Target, Holliday junction resolvase: MMKYSKRKGYLAERKVRMILNKHGWTTVRSGGSLGSADLVCLWRGRCILIQVKSTSKSALYTSRIPKEIQGFPLYVVVDFGYGNIRVFKPGEKATESGGVPLSKFLKTFKTAVNSA

Starting binder, a nanobody (VHH): QVQLVESGGGSVQPGGSLRLSCVVSGYTFNVYFTGWFRQVPGKGLEWVSGINRKTGNTYYADSVKGRFTISQDNAKNTVYLQMNSLKPEDTAMYYCAAFERGPDYFVAIVYWGKGTQVTVSS

Here is the predicted structure of the unmutated complex.
């Protein structure tokens, strides 16, 4: 049986993947090979790495998370519960009202494709 | 702008070996990382292996560690995946991908090959 924290992290990862998939992204588990990144996320010739966190607390510190891994940009996605899933850059204090909601963050890339 | 051509796929019995090649061409100056993904029809895409072009550091999914070896020949702009001790679950379309830094560094740009089929069956 997984520890409570590992099980909660696994469930959060699944939620994040489902949201990404609904927005047209392909998500691939890193399998532990890309440091702290959990997911390789792909959409129309774009790629980002995501580390997924879950917490029952109102805030998390992300100061130990690198801004990139091997040249890949890394984002921190925090599941605060109750449907509140938000995106932060590494180094930001992640709070329930901070960052950008995941769905809104994903819309950023539609603008880049339409500009091309 | 960046083009990838995979080769070396085929059919092999369990326990056999294959070597995949990926020739990377075009404007490759900003390509910093090359890797392999695989996909079984009707299943999700799976990460396999990667190599940093400058440092030569290699990365492997747990499912292939100890059996697969990624390498590169920068003079030929070619990345290789040596696949040993092949299993039926390694059967998939194998895709080469090249990664380039985006202009503002918030996203990487990925280029794909068309894939090469690997089939492991008795």
């Amino acid at each position: 049986m997984m520890k409570y924290s590992k099980r909660k992290g696994y469930l959060a990862e699944r939620k994040v993947r489902m949201i990404l998939n609904k927005h047209g992204w392909t998500t691939v588990r890193s399998g532990g090979s890309l440091g702290s990144a959990d997911l390789v996320c792909l959409w129309r010739g774009r790629c980002i790495l995501i580390q997924v966190k879950s917490t029952s607390k109102s805030a998390l510190y992300t100061s130990r998370i690198p801004k990139e891994i091997q040249g890949f940009p890394l984002y921190v996605v925090v599941d605060f519960g109750y449907g509140n899933i938000r995106v932060f850059k590494p180094g930001e204090k992640a709070t329930e009202s901070g960052g950008v909601p995941l769905s809104k963050f994903l819309k950023t890339f539609k603008t880049a494709v339409n500009s091309a | 702008q960046v083009q990838l051509v995979e080769s070396g796929g085929g059919s092999v019995q369990p326990g056999g070996s294959l070597r995949l090649s990926c020739v990377v061409s075009g404007y490759t100056f900003n390509v910093y990382f090359t890797g392999w993904f695989r996909q079984v029809p009707g299943k999700g895409l799976e990460w396999v292996s990667g190599i940093n072009r400058k440092t030569g550091n290699t990365y492997y999914a747990d499912s292939v560690k100890g059996r697969f070896t990624i390498s590169q020949d920068n003079a030929k702009n070619t990345v290789y995946l040596q696949m040993n001790s092949l299993k039926p679950e390694d059967t998939a379309m194998y895709y080469c991908a090249a990664f380039e830094r985006g202009p503002d560094y918030f996203v990487a740009i990925v280029y794909w090959g068309k894939g090469t089929q690997v089939t492991v069956s008795s």

The site is mostly strands and loops, with a helix alongside. The binder's CDR1 and CDR2 gather around target Q70, G71 and F72. CDR3 pairs its backbone with target G45 and C47 and reaches the helix at target F109, while framework residues cover target V28 and L42. Numbering is sequential along each chain and follows no antibody scheme. All structures and changes in binding here are computed, not measured. The starting design serves as the first lead.

The first variant, V107Y, ranks higher and becomes the current lead. In CDR3, valine lies against target R46, I48 and F109. Tyrosine keeps R46 and F109 and trades I48 for V113 on the helix. A broad ring probably covers the arginine and the nonpolar helix surface better than a short, branched side chain.

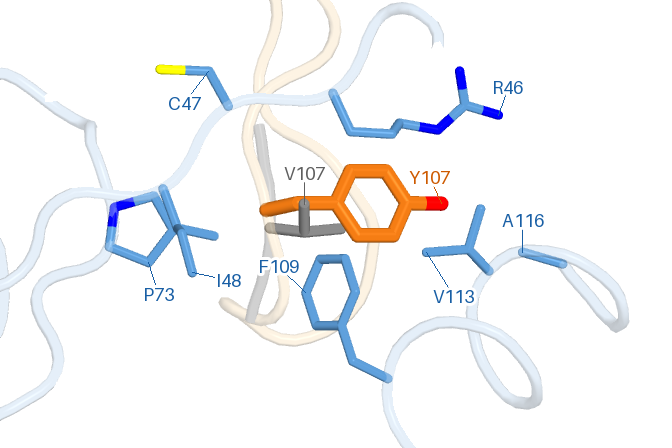
V107Y near target R46, I48, F109 and V113, with the old side chain gray, the new one orange and target residues blue. Throughout, dashed lines are the polar contacts of just the one model drawn; the text follows the consensus of the predictions, so the two can differ.

F99I, also in CDR3, ranks lower and is dropped. Phenylalanine spans target C47 and F72, whereas isoleucine reaches only F72. Binder Y32 also loses target F72, and binder V110 stops packing against target G45, suggesting that the ring supports its neighbours.

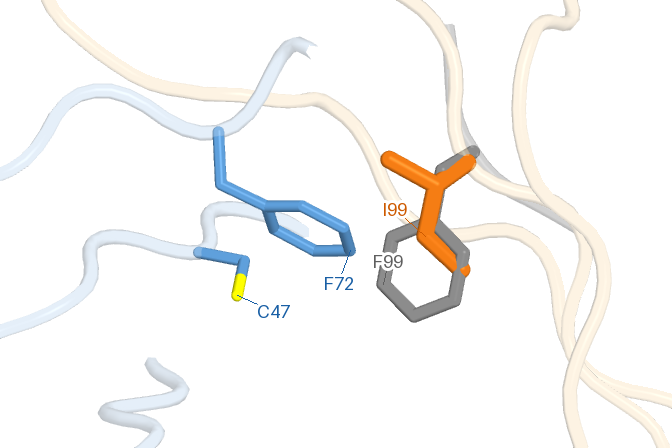
F99I beside target C47 and F72.

Combining Y32L with F99Y is expected to give a weaker binder, so the lead stands. In CDR1, Y32 rests on target Q70, G71 and F72 and hydrogen-bonds to the G71 backbone; leucine holds no lasting contact. Y99 keeps target F72 but loses C47. Either substitution could be responsible.

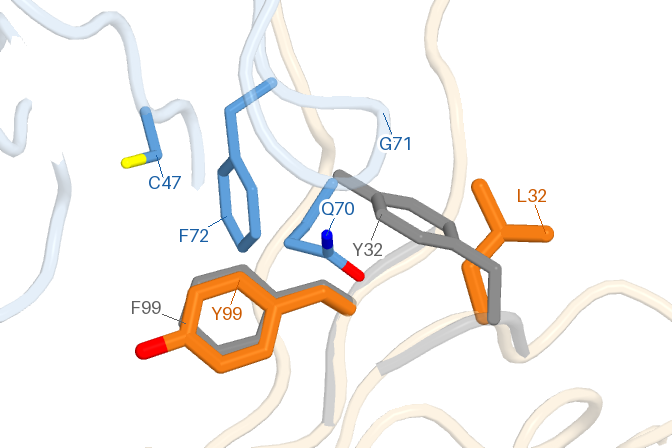
Y32L and F99Y with target C47, Q70, G71 and F72.

I109P in CDR3 ranks far lower and is discarded. Both side chains only graze target G45, so direct contacts do not explain the drop. The flanking binder residues, A108 and V110, make backbone hydrogen bonds to the target, and proline's constrained geometry may strain that stretch.

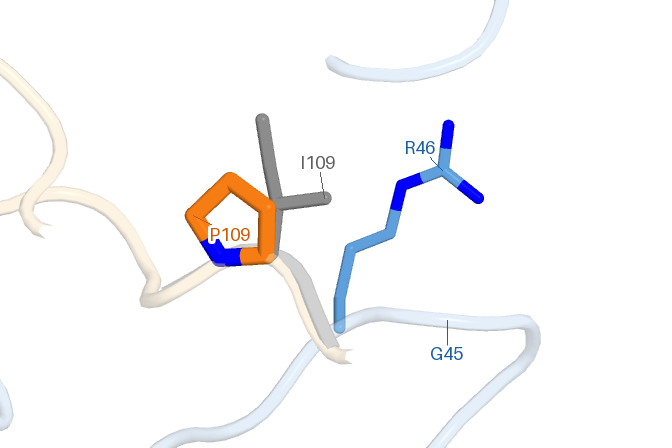
I109P next to target G45 and R46.

With V110D, the design is expected to be a far weaker binder, and the lead is unchanged. This CDR3 valine sits against target G45, R46 and C47, its backbone bonded to that of G45. The variant cannot be placed reliably on the target, so its contacts are unknown. The cost of burying a charge is one possible cause.

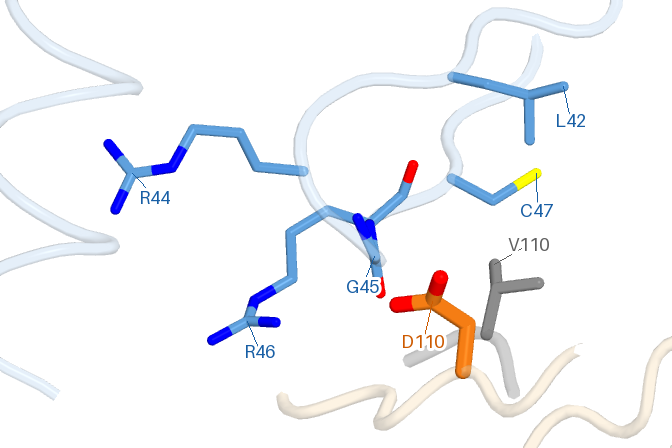
V110D, overlaid on the earlier design's pose, near target G45, R46 and C47.

Y107L ranks lower, and tyrosine stays. Leucine retains target R46 and F109 but falls short of V113. Like the original valine it is aliphatic, which supports the idea that this surface prefers an aromatic ring.

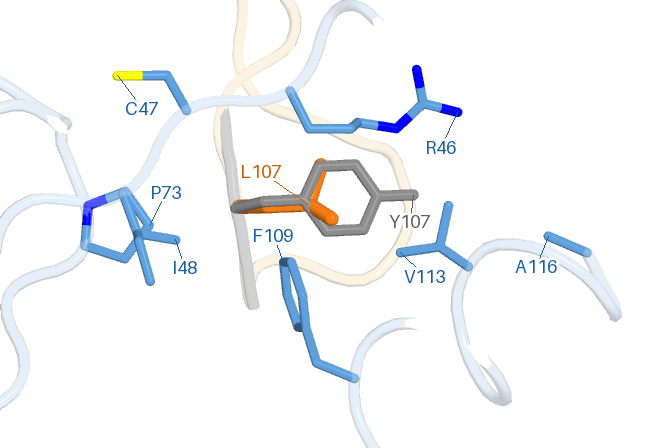
Y107L facing target R46, F109 and V113.

The pair Y32S and V110H ranks far lower and is set aside. Serine merely brushes target Q70, giving up the ring's hold on Q70, G71 and F72. Histidine keeps valine's contacts and adds target L42, plus hydrogen bonds to the target backbone at G45 and R46. The lost ring, a polar group at 110, or both may outweigh those additions.

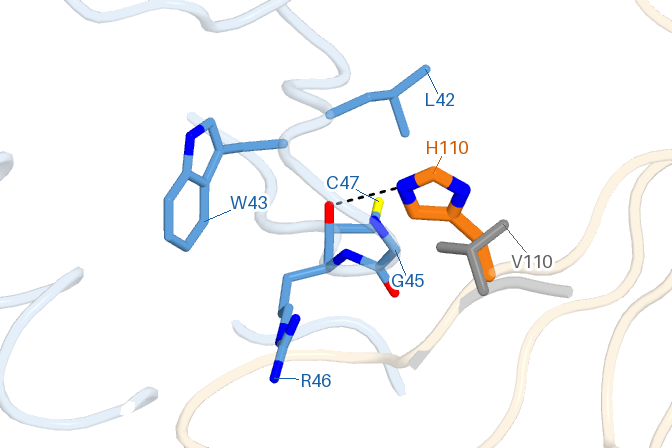
V110H among target L42, G45, R46 and C47.

Y32G with F33Y is expected to make a much weaker binder, and neither is kept. Glycine has no stable contact with the target, while its CDR1 neighbour Y33 retains target Q70 and F72 and adds L34. Binder W47 also loses its hydrogen bond to target S33. Removing the ring at 32 is a plausible cause, though F33Y is not tested separately.

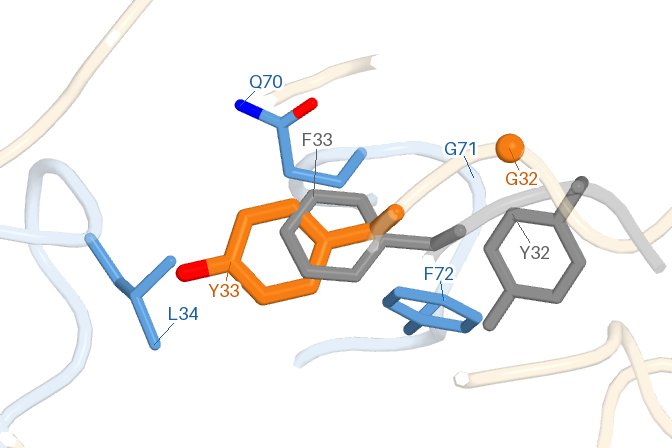
Y32G and F33Y with target L34, Q70, G71 and F72.

Y32F ranks higher and joins V107Y in the current lead. Phenylalanine covers the same target Q70, G71 and F72, without the hydrogen bond to the G71 backbone. The ring thus appears to be the useful part. A hydroxyl must shed water to enter an interface, and its bond may not repay that cost here.

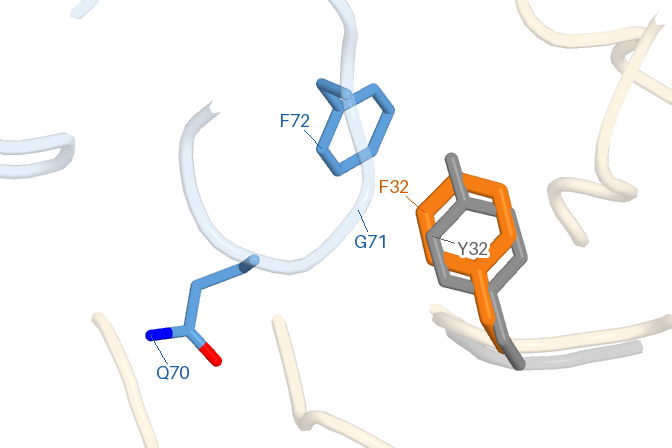
Y32F against target Q70, G71 and F72.

Together, Y59L and F99Y leave the ranking about level and are not adopted. In CDR2, leucine still touches target Q70 but loses tyrosine's hydrogen bond to it and the contact with target L34. This time Y99 holds both target C47 and F72, so tyrosine seems able to stand in for phenylalanine in this setting.

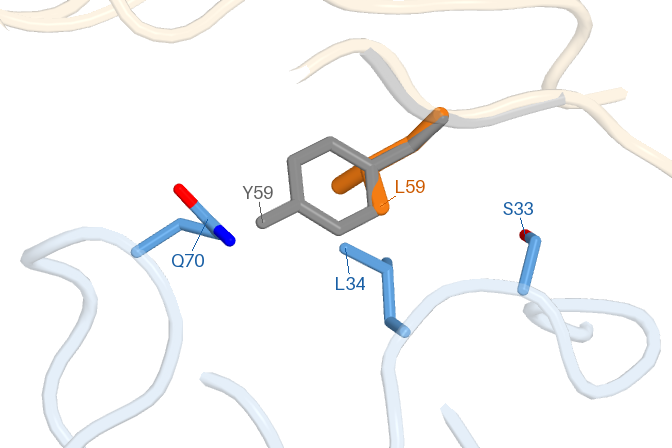
Y59L near target S33, L34 and Q70.

N57S makes no appreciable difference to the ranking, and the lead keeps asparagine. Either residue at this CDR2 position only skims target Q70, leaving little to gain or lose.

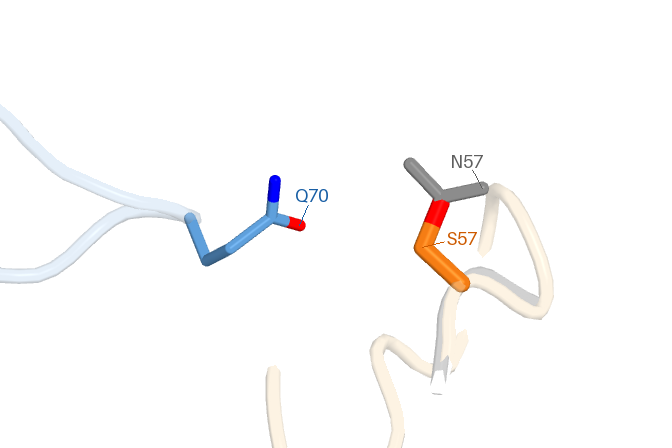
N57S beside target Q70.

V110E ranks far below the current lead and is dropped. Glutamate preserves valine's backbone bond to target G45 and its packing on G45 and R46. It adds target L42 and hydrogen bonds to the G45 and R46 backbone, so the contacts alone do not explain the result. As with aspartate, stripping water from a carboxylate may cost more than the site returns.

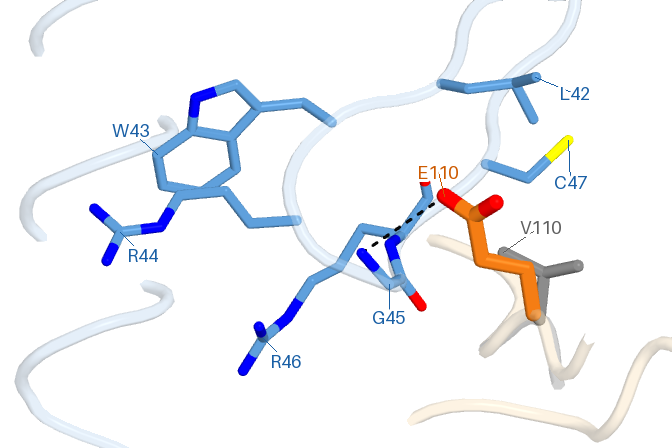
V110E among target L42, G45, R46 and C47.

A variant carrying F32L and F106I is expected to be a weaker binder and goes no further. L32 touches only target G71, losing Q70 and F72. In CDR3, I106 keeps both the backbone hydrogen bond to target Y75 and the contact with target F109. This points toward position 32, without isolating it.

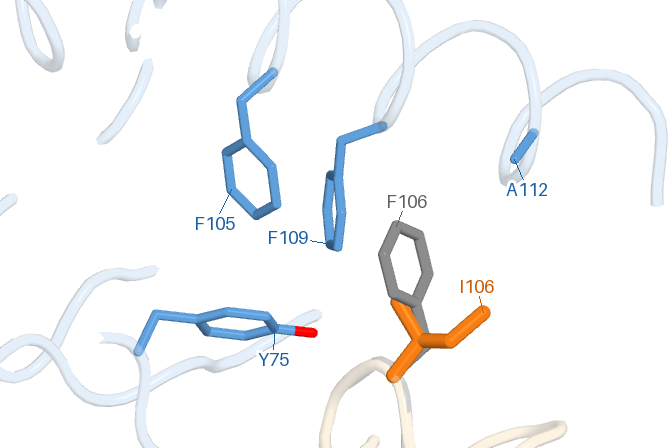
F106I near target Y75, F109 and A112.

T55S ranks about the same, so the lead holds. Threonine and serine both sit at the fringe of target Q70, and the methyl group at this CDR2 position seems to matter little.

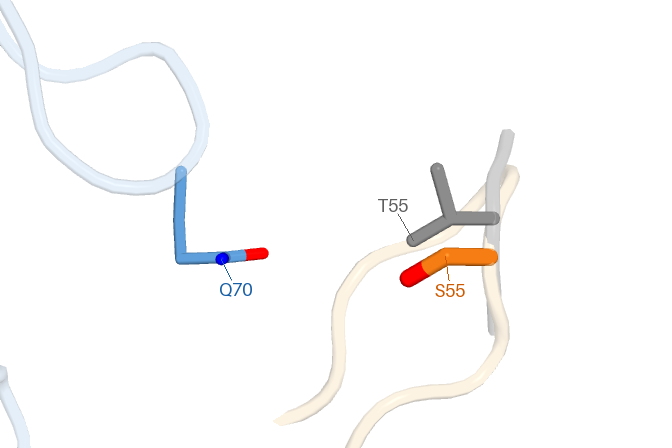
T55S beside target Q70.

The reversion F32Y, paired with Y59L, ranks on a par with the current lead and is not carried forward. Y32 regains its bond to the target G71 backbone. L59 loses the hydrogen bond to target Q70 and only grazes S33, L34 and Q70. The advantage of phenylalanine over tyrosine at 32 may therefore depend on its surroundings.

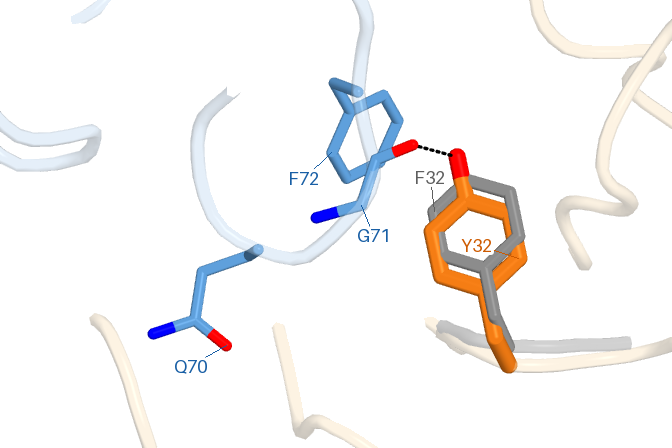
F32Y against target Q70, G71 and F72.

Y59Q plus F106M is expected to give a stronger binder, and both enter the current lead. Glutamine still lies against target L34 and Q70, but hydrogen-bonds to the L34 backbone instead of Q70. Flexible methionine keeps the backbone bond to target Y75 and extends the helix contact from target F109 to A112 as well. Elsewhere, binder N57 gains a hydrogen bond to target Q70, and binder F37 and W47 pick up target V40 and S30, respectively. Neither substitution can be credited alone.

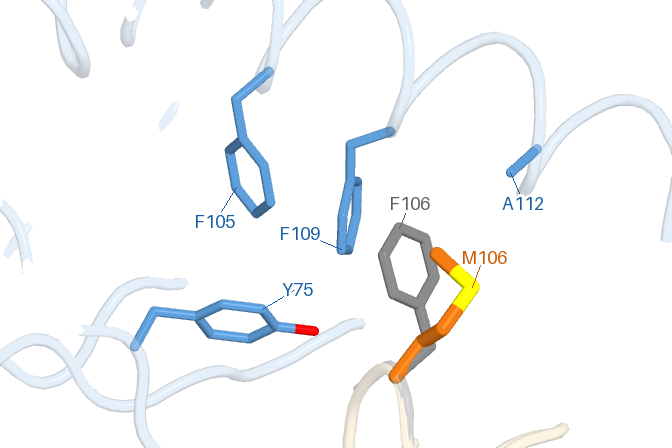
F106M near target Y75, F109 and A112.

Y105F with Y107F ranks about the same, and both CDR3 tyrosines stay. F105 loses hydrogen bonds to target E68 and the G71 backbone, but still touches E68 and adds target F72 and P73. F107 keeps target R46 and F109 while losing V113. New nonpolar packing may offset what the hydroxyls provide.

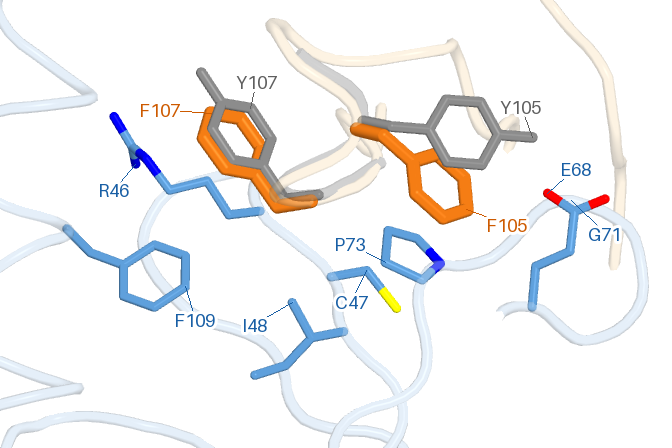
Y105F and Y107F with target R46, E68, G71, P73 and F109.

Y107E and I109H together rank lower and are discarded. Glutamate stays against target R46 and F109 and forms a salt bridge with R46, but loses V113. H109, like isoleucine, hardly meets the target. The contacts recently gained by binder F37, W47 and N57 also disappear. Charge pairing may be a poor replacement for the ring, although histidine could share the blame.

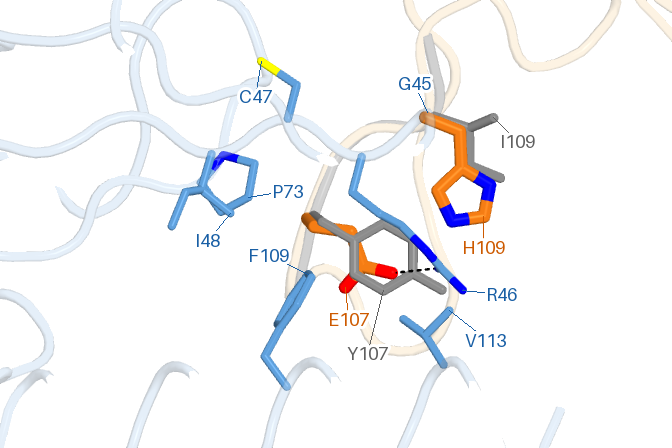
Y107E and I109H with target G45, R46, F109 and V113.

The best design carries Y32F, Y59Q, F106M and V107Y. It ranks far higher than the start, and its interface is predicted with confidence.

Final sequence: QVQLVESGGGSVQPGGSLRLSCVVSGYTFNVFFTGWFRQVPGKGLEWVSGINRKTGNTQYADSVKGRFTISQDNAKNTVYLQMNSLKPEDTAMYYCAAFERGPDYMYAIVYWGKGTQVTVSS

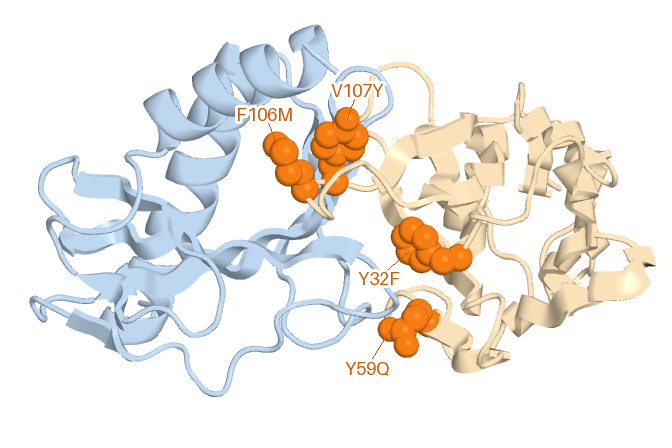
The final complex, with the target pale blue, the binder pale orange and side chains that differ from the start as orange spheres.

Against this target, the predictions favor aromatic packing around a CDR3 that pairs with the target's backbone. They favor a ring at binder 32, preferably phenylalanine, over target Q70, G71 and F72, another at 99 across target C47 and F72, and another at 107 against target R46 and F109. Binder A108 and V110 supply the backbone pairing, and nonpolar valine is the best residue tried at 110. Glutamine at 59, facing the target L34 backbone, and methionine at 106, facing the helix, are favored as a pair.

The predictions disfavor proline at binder 109, acidic residues at 110, and variants that remove the ring at 32, 99 or 107. Serine at 55 or 57 changes little where it is tried. Extra hydrogen bonds or a salt bridge do not ensure stronger predicted binding when the polar residue replaces a well-fitting nonpolar or aromatic one.